The starting design is a 64-residue minibinder that lays two helices against a PIN domain-containing protein from Acidobacteriota.

Target sequence: MRTLAFWDTSALVPLCVRQGATPRAIALHKIHDAAVWWAAPVEIASALARLVRMKQLDSSDWSKARKLAKRLADSWSVIQPSNALRAKATQLVERYDLRAADSFQLAAALEWCEDAPQGRVFLTTDRKLREAALLSGFDAKPL

Starting design: SALSARSAAAYVRILEEILDKMEELKKKAKTKEELRKIKDELRKEKHRRFEELEEEEERRRRRR

A model of the two together, with the target as the first chain:
């Protein structure tokens, strides 16, 4: 079974930089192509910059990670912003007590599946977002 | 959890080859529908190649 899954930004970063989640992310990427929120490239850039500031990524590996992220993005199905998506994110913030960025991830996933999440895979390393995805009806696999 | 060096290298090689094809074929797409078809075809190729790799690795584990 080879299907699209929705990939939260935290699940994409391990594909670009070796982290504890990288072996699991690679295994999932072998069988799941990525549907992603429109802002994911900015969120990846932010995560990489933070790793550099924390001295967990040197400039050479930063350059490689940025290039790989840009190349990977060519393969993604990107969910575009809309007023309906923003309204959904607002409801999710309130319903699940999510950060704004996480509510946009879940709203994008719901738009991607046309509000029919049963059997659709949602990937994140964030426990609170994963719980919200499970409650929304996604197959939110651990990562 | 450690990924074997062979498995990691194979993942990177196959992924980069698929991404190279994506970059080339996207230049030819004139419509969103053409782009979607290119992505679908390359996704099928990616899955096929990884399935073949997993089968090969399983055979190696069993025989030696």
């Amino acid at each position: 079974m080879r299907t699209l899954a929705f990939w939260d930004t935290s699940a994409l970063v391990p594909l670009c930089v070796r982290q504890g989640a990288t072996p699991r992310a690679i295994a999932l990427h072998k069988i799941h192509d990525a549907a992603v929120w429109w802002a994911a490239p900015v969120e990846i850039a932010s995560a990489l910059a933070r790793l550099v500031r924390m001295k967990q990524l040197d400039s050479s590996d930063w350059s490689k990670a940025r290039k790989l992220a840009k190349r990977l993005a060519d393969s993604w199905s990107v969910i575009q912003p809309s007023n309906a998506l923003r309204a959904k994110a607002t409801q999710l913030v309130e319903r699940y007590d999510l950060r704004a960025a996480d509510s946009f991830q879940l709203a994008a996933a719901l738009e991607w599946c046309e509000d029919a999440p049963q059997g659709r895979v949602f990937l994140t390393t964030d426990r609170k977002l994963r719980e919200a995805a499970l409650l929304s009806g996604f197959d939110a696999k651990p990562l | 959890s450690a990924l074997s060096a062979r498995s990691a290298a194979a993942y990177v090689r196959i992924l980069e080859e698929i991404l190279d094809k994506m970059e080339e074929l996207k230049k030819k797409a004139k419509t969103k529908e053409e782009l979607r078809k290119i992505k679908d075809e390359l996704r099928k190729e990616k899955h096929r190649r990884f399935e073949e790799l997993e089968e090969e690795e399983e055979r190696r584990r069993r025989r030696r």

On the binder's first helix, Leu3, Tyr11 and Leu15 cover the target's helical residues Ile26, His29 and Lys30, while Leu15 through Lys26 follow the target helix bearing Arg71, Leu72, Asp74 and Ser75. The second binder helix contributes mostly polar contacts, notably around the target's strand residue Asp33. All structures and binding outcomes described here are computed predictions rather than measurements.

## Variant 1: p.Phe50Ala

The edit p.Phe50Ala is expected to leave the complex about as strong as before. Phe50, on the second helix, rests against the target's Lys30, and alanine gives up that contact. Binder Tyr11 engages target His29 more closely while Leu15 leaves target Leu72, so gains and losses may cancel. The starting design remains the current lead.

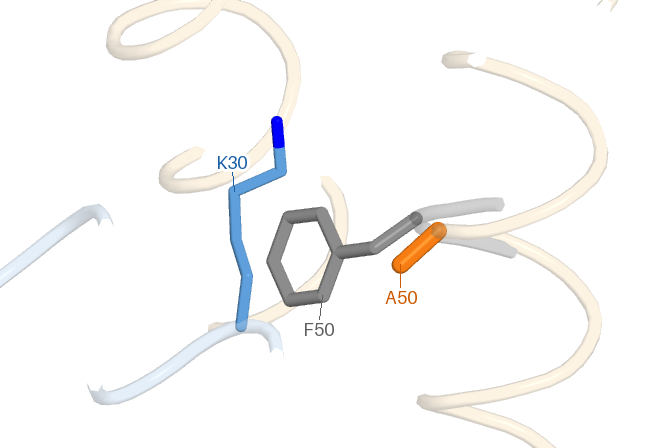
The p.Phe50Ala site beside target Lys30, with the old side chain gray, the new one orange and target residues blue. Each close-up shows one of several predicted models, with close polar atoms joined by dashes; the discussion ignores those that don't recur across predictions.

## Variant 2: p.Leu3Glu, p.Lys26Phe, p.Arg43Trp, p.Arg63Ala

Predicted binding after these edits is far weaker, with no reliable placement of the binder. In the current lead, Leu3 touches target Ile26, Lys26 pairs with target Asp74, and Arg63 has no lasting contact. Arg43 hydrogen-bonds to the target's Ser75 backbone and Ser77, an arrangement bulky tryptophan is unlikely to reproduce, though no single edit can be blamed.

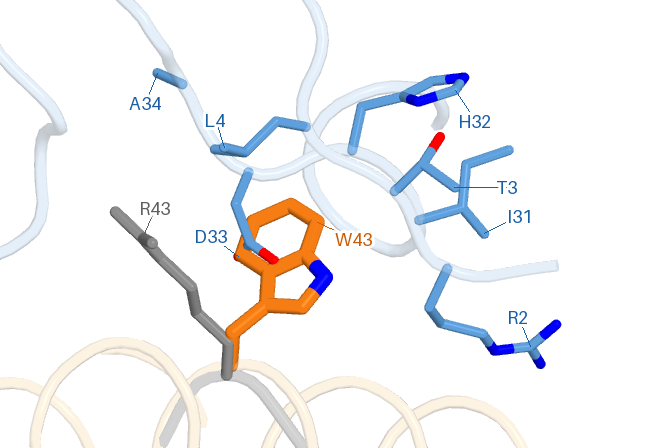
The p.Arg43Trp edit laid onto the earlier pose, near target Ile31, His32 and Asp33.

## Variant 3: p.Leu42Tyr

In silico, the p.Leu42Tyr variant's affinity improves over the current lead. Leu42, on the second helix, makes no persistent contact, whereas the longer tyrosine reaches target Ser75. Binder Lys39 also settles against Ser75, and Lys46 gains a hydrogen bond to the target's His32 backbone. These additions apparently outweigh some contact lost at target Leu72 and Asp74. The edit is carried forward.

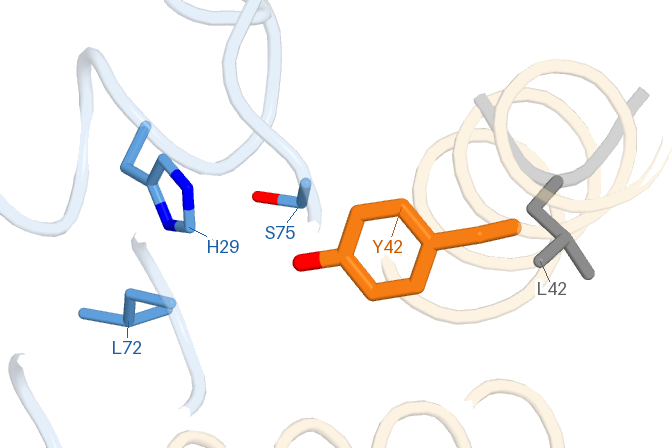
The p.Leu42Tyr site with target His29, Leu72 and Ser75.

## Variant 4: p.His47Asn

In the p.His47Asn variant, modelled recognition of the target is much poorer. His47, on the second helix, lies against target Ile31 and hydrogen-bonds to Asp33 and the Lys30 backbone. With asparagine, no dependable binding mode emerges. The smaller amide probably cannot span both partners while replacing the ring's packing, so histidine stays.

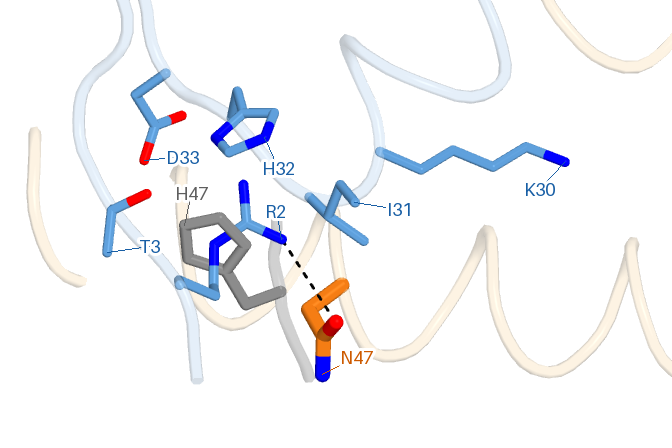
The p.His47Asn site among target Lys30, Ile31 and Asp33.

## Variant 5: p.Phe50Ala

Made now alongside Tyr42, p.Phe50Ala strengthens predicted binding. This time alanine keeps the contact with target Lys30, and binder Tyr11 again closes on target His29, although Leu15 and Met22 lose contacts along the target's other helix. The ring seems dispensable, but the contacts do not fully explain why removing it helps only here. This variant becomes the current lead.

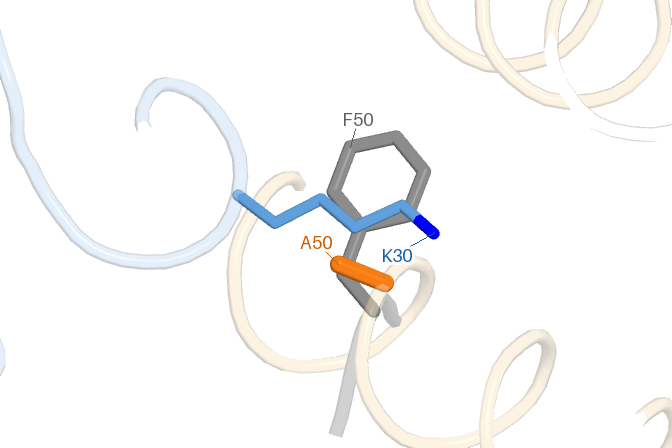
The p.Phe50Ala site next to target Lys30.

## Variant 6: p.Ala5Glu

Introduced into this binder, p.Ala5Glu is predicted to be neutral for binding. Ala5, early in the first helix, has no stable partner, while glutamate reaches the target's loop residue Arg18 and forms a salt bridge. An exposed ion pair may gain little over contact with water. The edit is not kept.

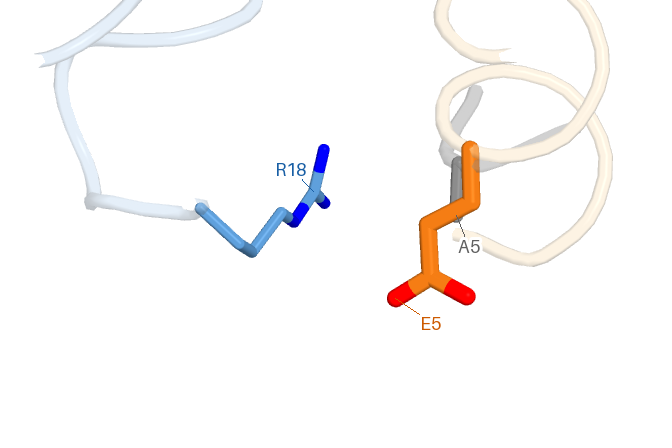
The p.Ala5Glu site with target Arg18.

## Variant 7: p.Lys26Phe

The edit p.Lys26Phe is expected to leave the strength of the complex essentially unchanged. On the first helix, lysine's salt bridge with target Asp74 gives way to ring packing against the same residue. Binder Val12 and Leu19 gain contacts with target Leu68 and Leu72, respectively, while Glu23 loses its bridge to target Arg71. The trade appears even, and the current lead stands.

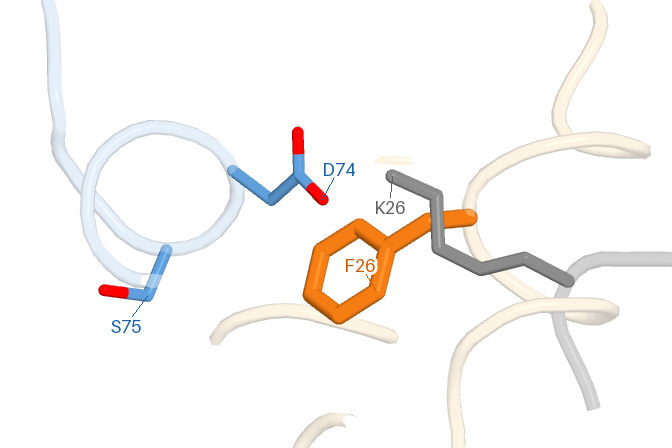
The p.Lys26Phe site beside target Asp74 and Ser75.

## Variant 8: p.Ser4Glu, p.Ala8Ile

Computed binding after p.Ser4Glu and p.Ala8Ile is stronger. Both lie early in the first helix, where Ser4 has no regular partner and Ala8 only grazes target Thr22 and Ile26. Glu4 now bridges to target Arg18 and touches Pro23, while Ile8 fits against Thr22, Pro23 and Ile26. A larger hydrophobic side chain plausibly suits this mostly nonpolar patch, but the edits' shares cannot be separated. Both are carried forward.

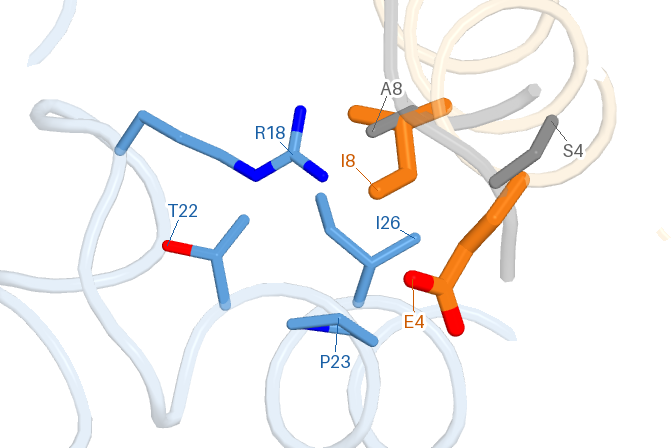
The p.Ala8Ile and p.Ser4Glu sites with target Arg18, Thr22, Pro23 and Ile26.

## Variant 9: p.Ile8Val, p.Leu19Ile, p.Lys26Arg, p.Lys46Arg

This variant's computed affinity falls far below that of the current lead, and its placement is uncertain. The edits look conservative, yet each alters a contact: Ile8 with the target's Pro23 patch, Leu19 with Arg71, Lys26 with Asp74, and Lys46 with Asp33 and the His29 and His32 backbones. Shape may matter as much as chemical class, although the responsible edit is unknown.

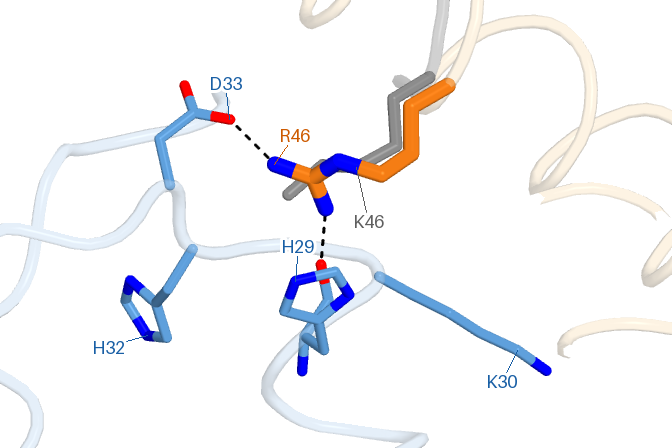
The p.Lys46Arg site near target His29, His32 and Asp33.

## Variant 10: p.Leu19Lys

In the p.Leu19Lys variant, predicted recognition is far poorer, and no convincing complex forms. Leu19, midway along the first helix, leans against target Arg71. Lysine would replace that hydrophobic contact with a positive charge beside another, a likely source of repulsion. Leucine is retained.

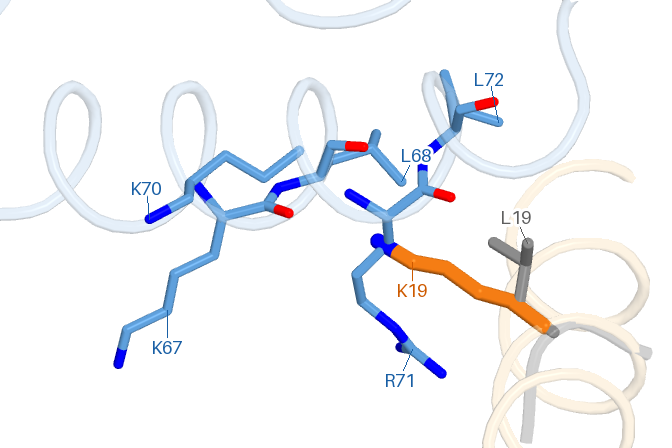
The p.Leu19Lys edit laid onto the earlier pose, near target Leu68, Arg71 and Leu72.

## Variant 11: p.Ser7Trp, p.Glu16Trp, p.Lys39Gln, p.Ala50Gln

Together these edits greatly weaken modelled binding, leaving the binder's position unresolved. Ser7 and Glu16 only brush target Lys30 and Arg71, respectively, so tryptophans might crowd the interface. The glutamines replace Lys39, which hydrogen-bonds to the target's Trp76 backbone, and Ala50, which sits against Lys30. Any of these changes could contribute.

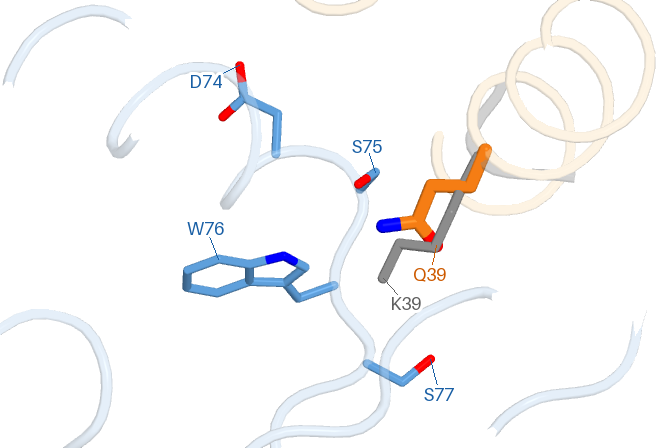
The p.Lys39Gln site by target Ser75 and Trp76.

## Variant 12: p.Glu16Asp, p.Glu23Leu, p.Lys26Phe, p.Arg43Lys

This combination is a large predicted setback for binding and yields no trustworthy pose. Glu16 is marginal to the interface, and p.Lys26Phe was tolerated alone. Suspicion therefore falls on Leu23, which cannot keep glutamate's bridge to target Arg71, and Lys43, which lacks arginine's broad hydrogen-bonding group for target Ser75 and Ser77. Neither is tested separately.

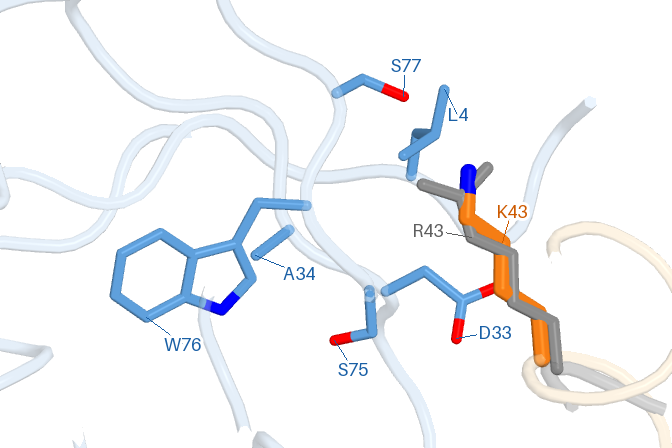
The p.Arg43Lys edit laid onto the earlier pose, near target Asp33, Ser75 and Ser77.

## Variant 13: p.Lys32Glu

The edit p.Lys32Glu is expected to make little difference to the complex. Neither side chain at this second-helix position holds a target contact, which probably explains why charge reversal is tolerated. Binder Glu4 loses its bridge to target Arg18 without evident cost. The current lead is unchanged.

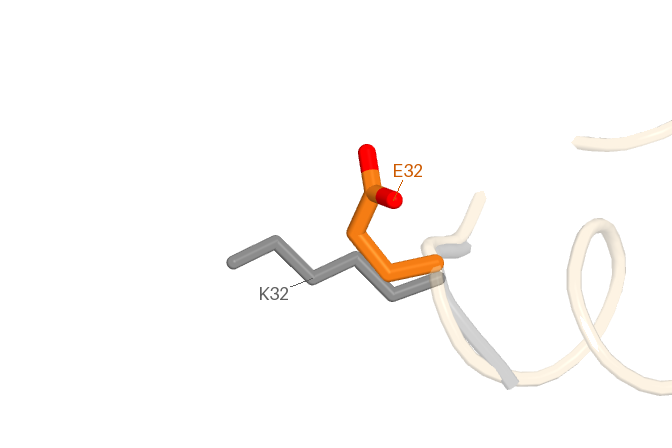
The p.Lys32Glu site, with no target residue close enough to be drawn.

## Variant 14: p.Ser7Pro, p.Glu54His

Predicted binding after p.Ser7Pro and p.Glu54His is much weaker. Glu54, on the second helix, forms a salt bridge with target Lys30, which Ser7 also skims; neither replacement maintains contact. Proline may also distort the first helix, consistent with binder Glu4 leaving target Arg18 and Pro23. A new bridge from binder Arg43 to target Asp33 does not compensate, and both edits are dropped.

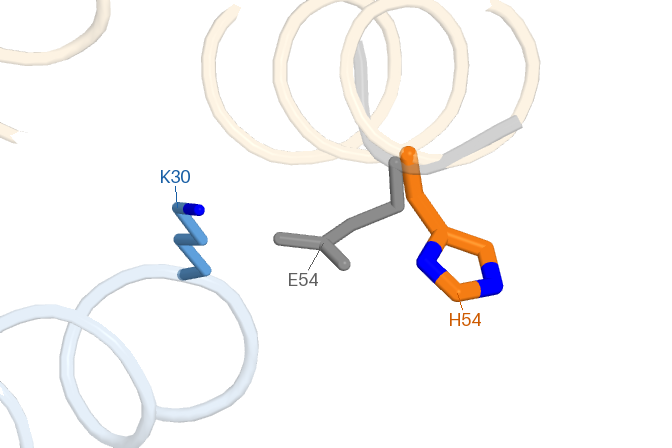
The p.Glu54His site with target Lys30.

## Variant 15: p.Glu16Asp, p.Arg43Ala, p.Lys46Ile, p.Glu54Asp

In silico, this variant's affinity declines sharply relative to the current lead, with no well-defined complex. Ala43 and Ile46 cannot supply the side-chain hydrogen bonds that Arg43 and Lys46 make around target Asp33, a plausible cause. The shorter aspartates may also reach less well toward target Arg71, from position 16, and Lys30, from position 54.

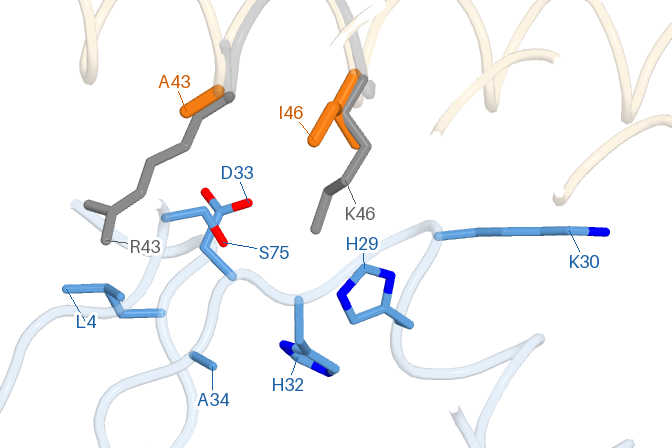
The p.Arg43Ala and p.Lys46Ile edits laid onto the earlier pose, near target His29, Asp33 and Ser75.

## Variant 16: p.Ala5Glu, p.Met22Phe, p.Glu23Asp, p.Lys26Phe

In this variant, modelled recognition of the target is better. Glu5 takes over the bridge to target Arg18 from Glu4. Asp23 preserves the pairing with target Arg71, though it remains near the like-charged Asp74. Phe26 trades lysine's salt bridge for packing against target Asp74 and Ser75, Phe22 loses methionine's contact with Asp74, and Leu19 regains target Leu72. Because p.Ala5Glu and p.Lys26Phe were each neutral alone in earlier leads, the gain cannot be assigned to one edit. All four are kept.

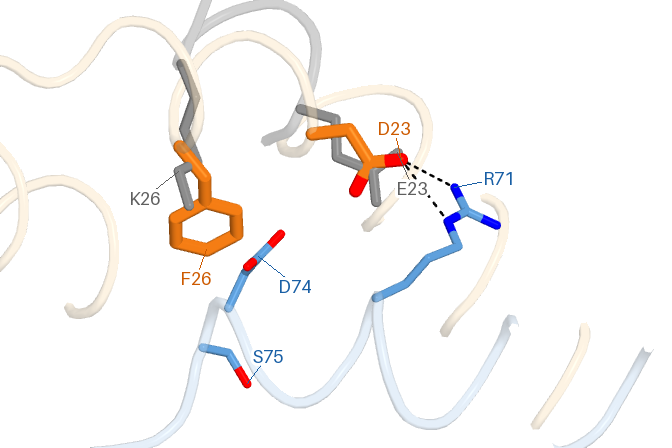
The p.Glu23Asp and p.Lys26Phe sites with target Arg71, Asp74 and Ser75.

## The final design and the target's preferences

This last variant is the best overall, with a confidently modelled interface and far stronger predicted binding than the start. It carries p.Ser4Glu, p.Ala5Glu, p.Ala8Ile, p.Met22Phe, p.Glu23Asp, p.Lys26Phe, p.Leu42Tyr and p.Phe50Ala.

Final design: SALEERSIAAYVRILEEILDKFDELFKKAKTKEELRKIKDEYRKEKHRRAEELEEEEERRRRRR

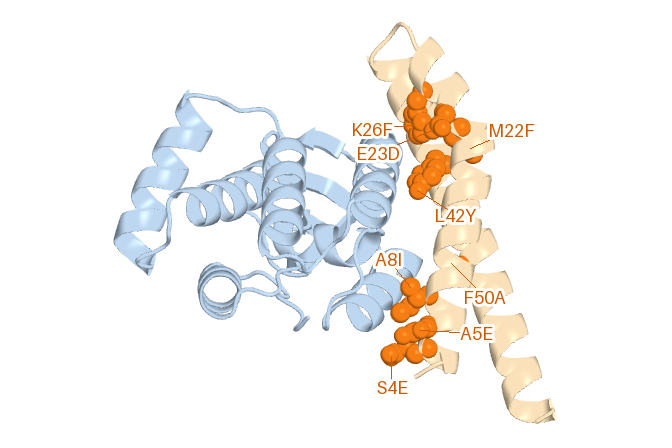
The final complex, with the target pale blue, the binder pale orange and side chains that differ from the start as orange spheres.

On the binder's first helix, the predictions favor hydrophobic side chains: Ile8 against target Thr22, Pro23 and Ile26, Tyr11 and Leu15 at His29, and Leu19 at Arg71 and Leu72. Acids at positions 20 and 23 complement target Arg71, while an acid facing Arg18 appears optional. Target Ser75 accommodates the aromatic rings of Tyr42 and Phe26.

On the second helix, they favor keeping the polar network of Lys39, Arg43, Lys46 and His47, which bonds to the target's backbone, Asp33 and Ser77, along with a small Ala50 and acidic Glu54 facing Lys30. The clearest things to avoid are asparagine at position 47 and positive charge at 19. Replacing Arg43 or Lys46, or putting proline or tryptophan at position 7, also looks unfavorable, though that evidence comes only from combined edits.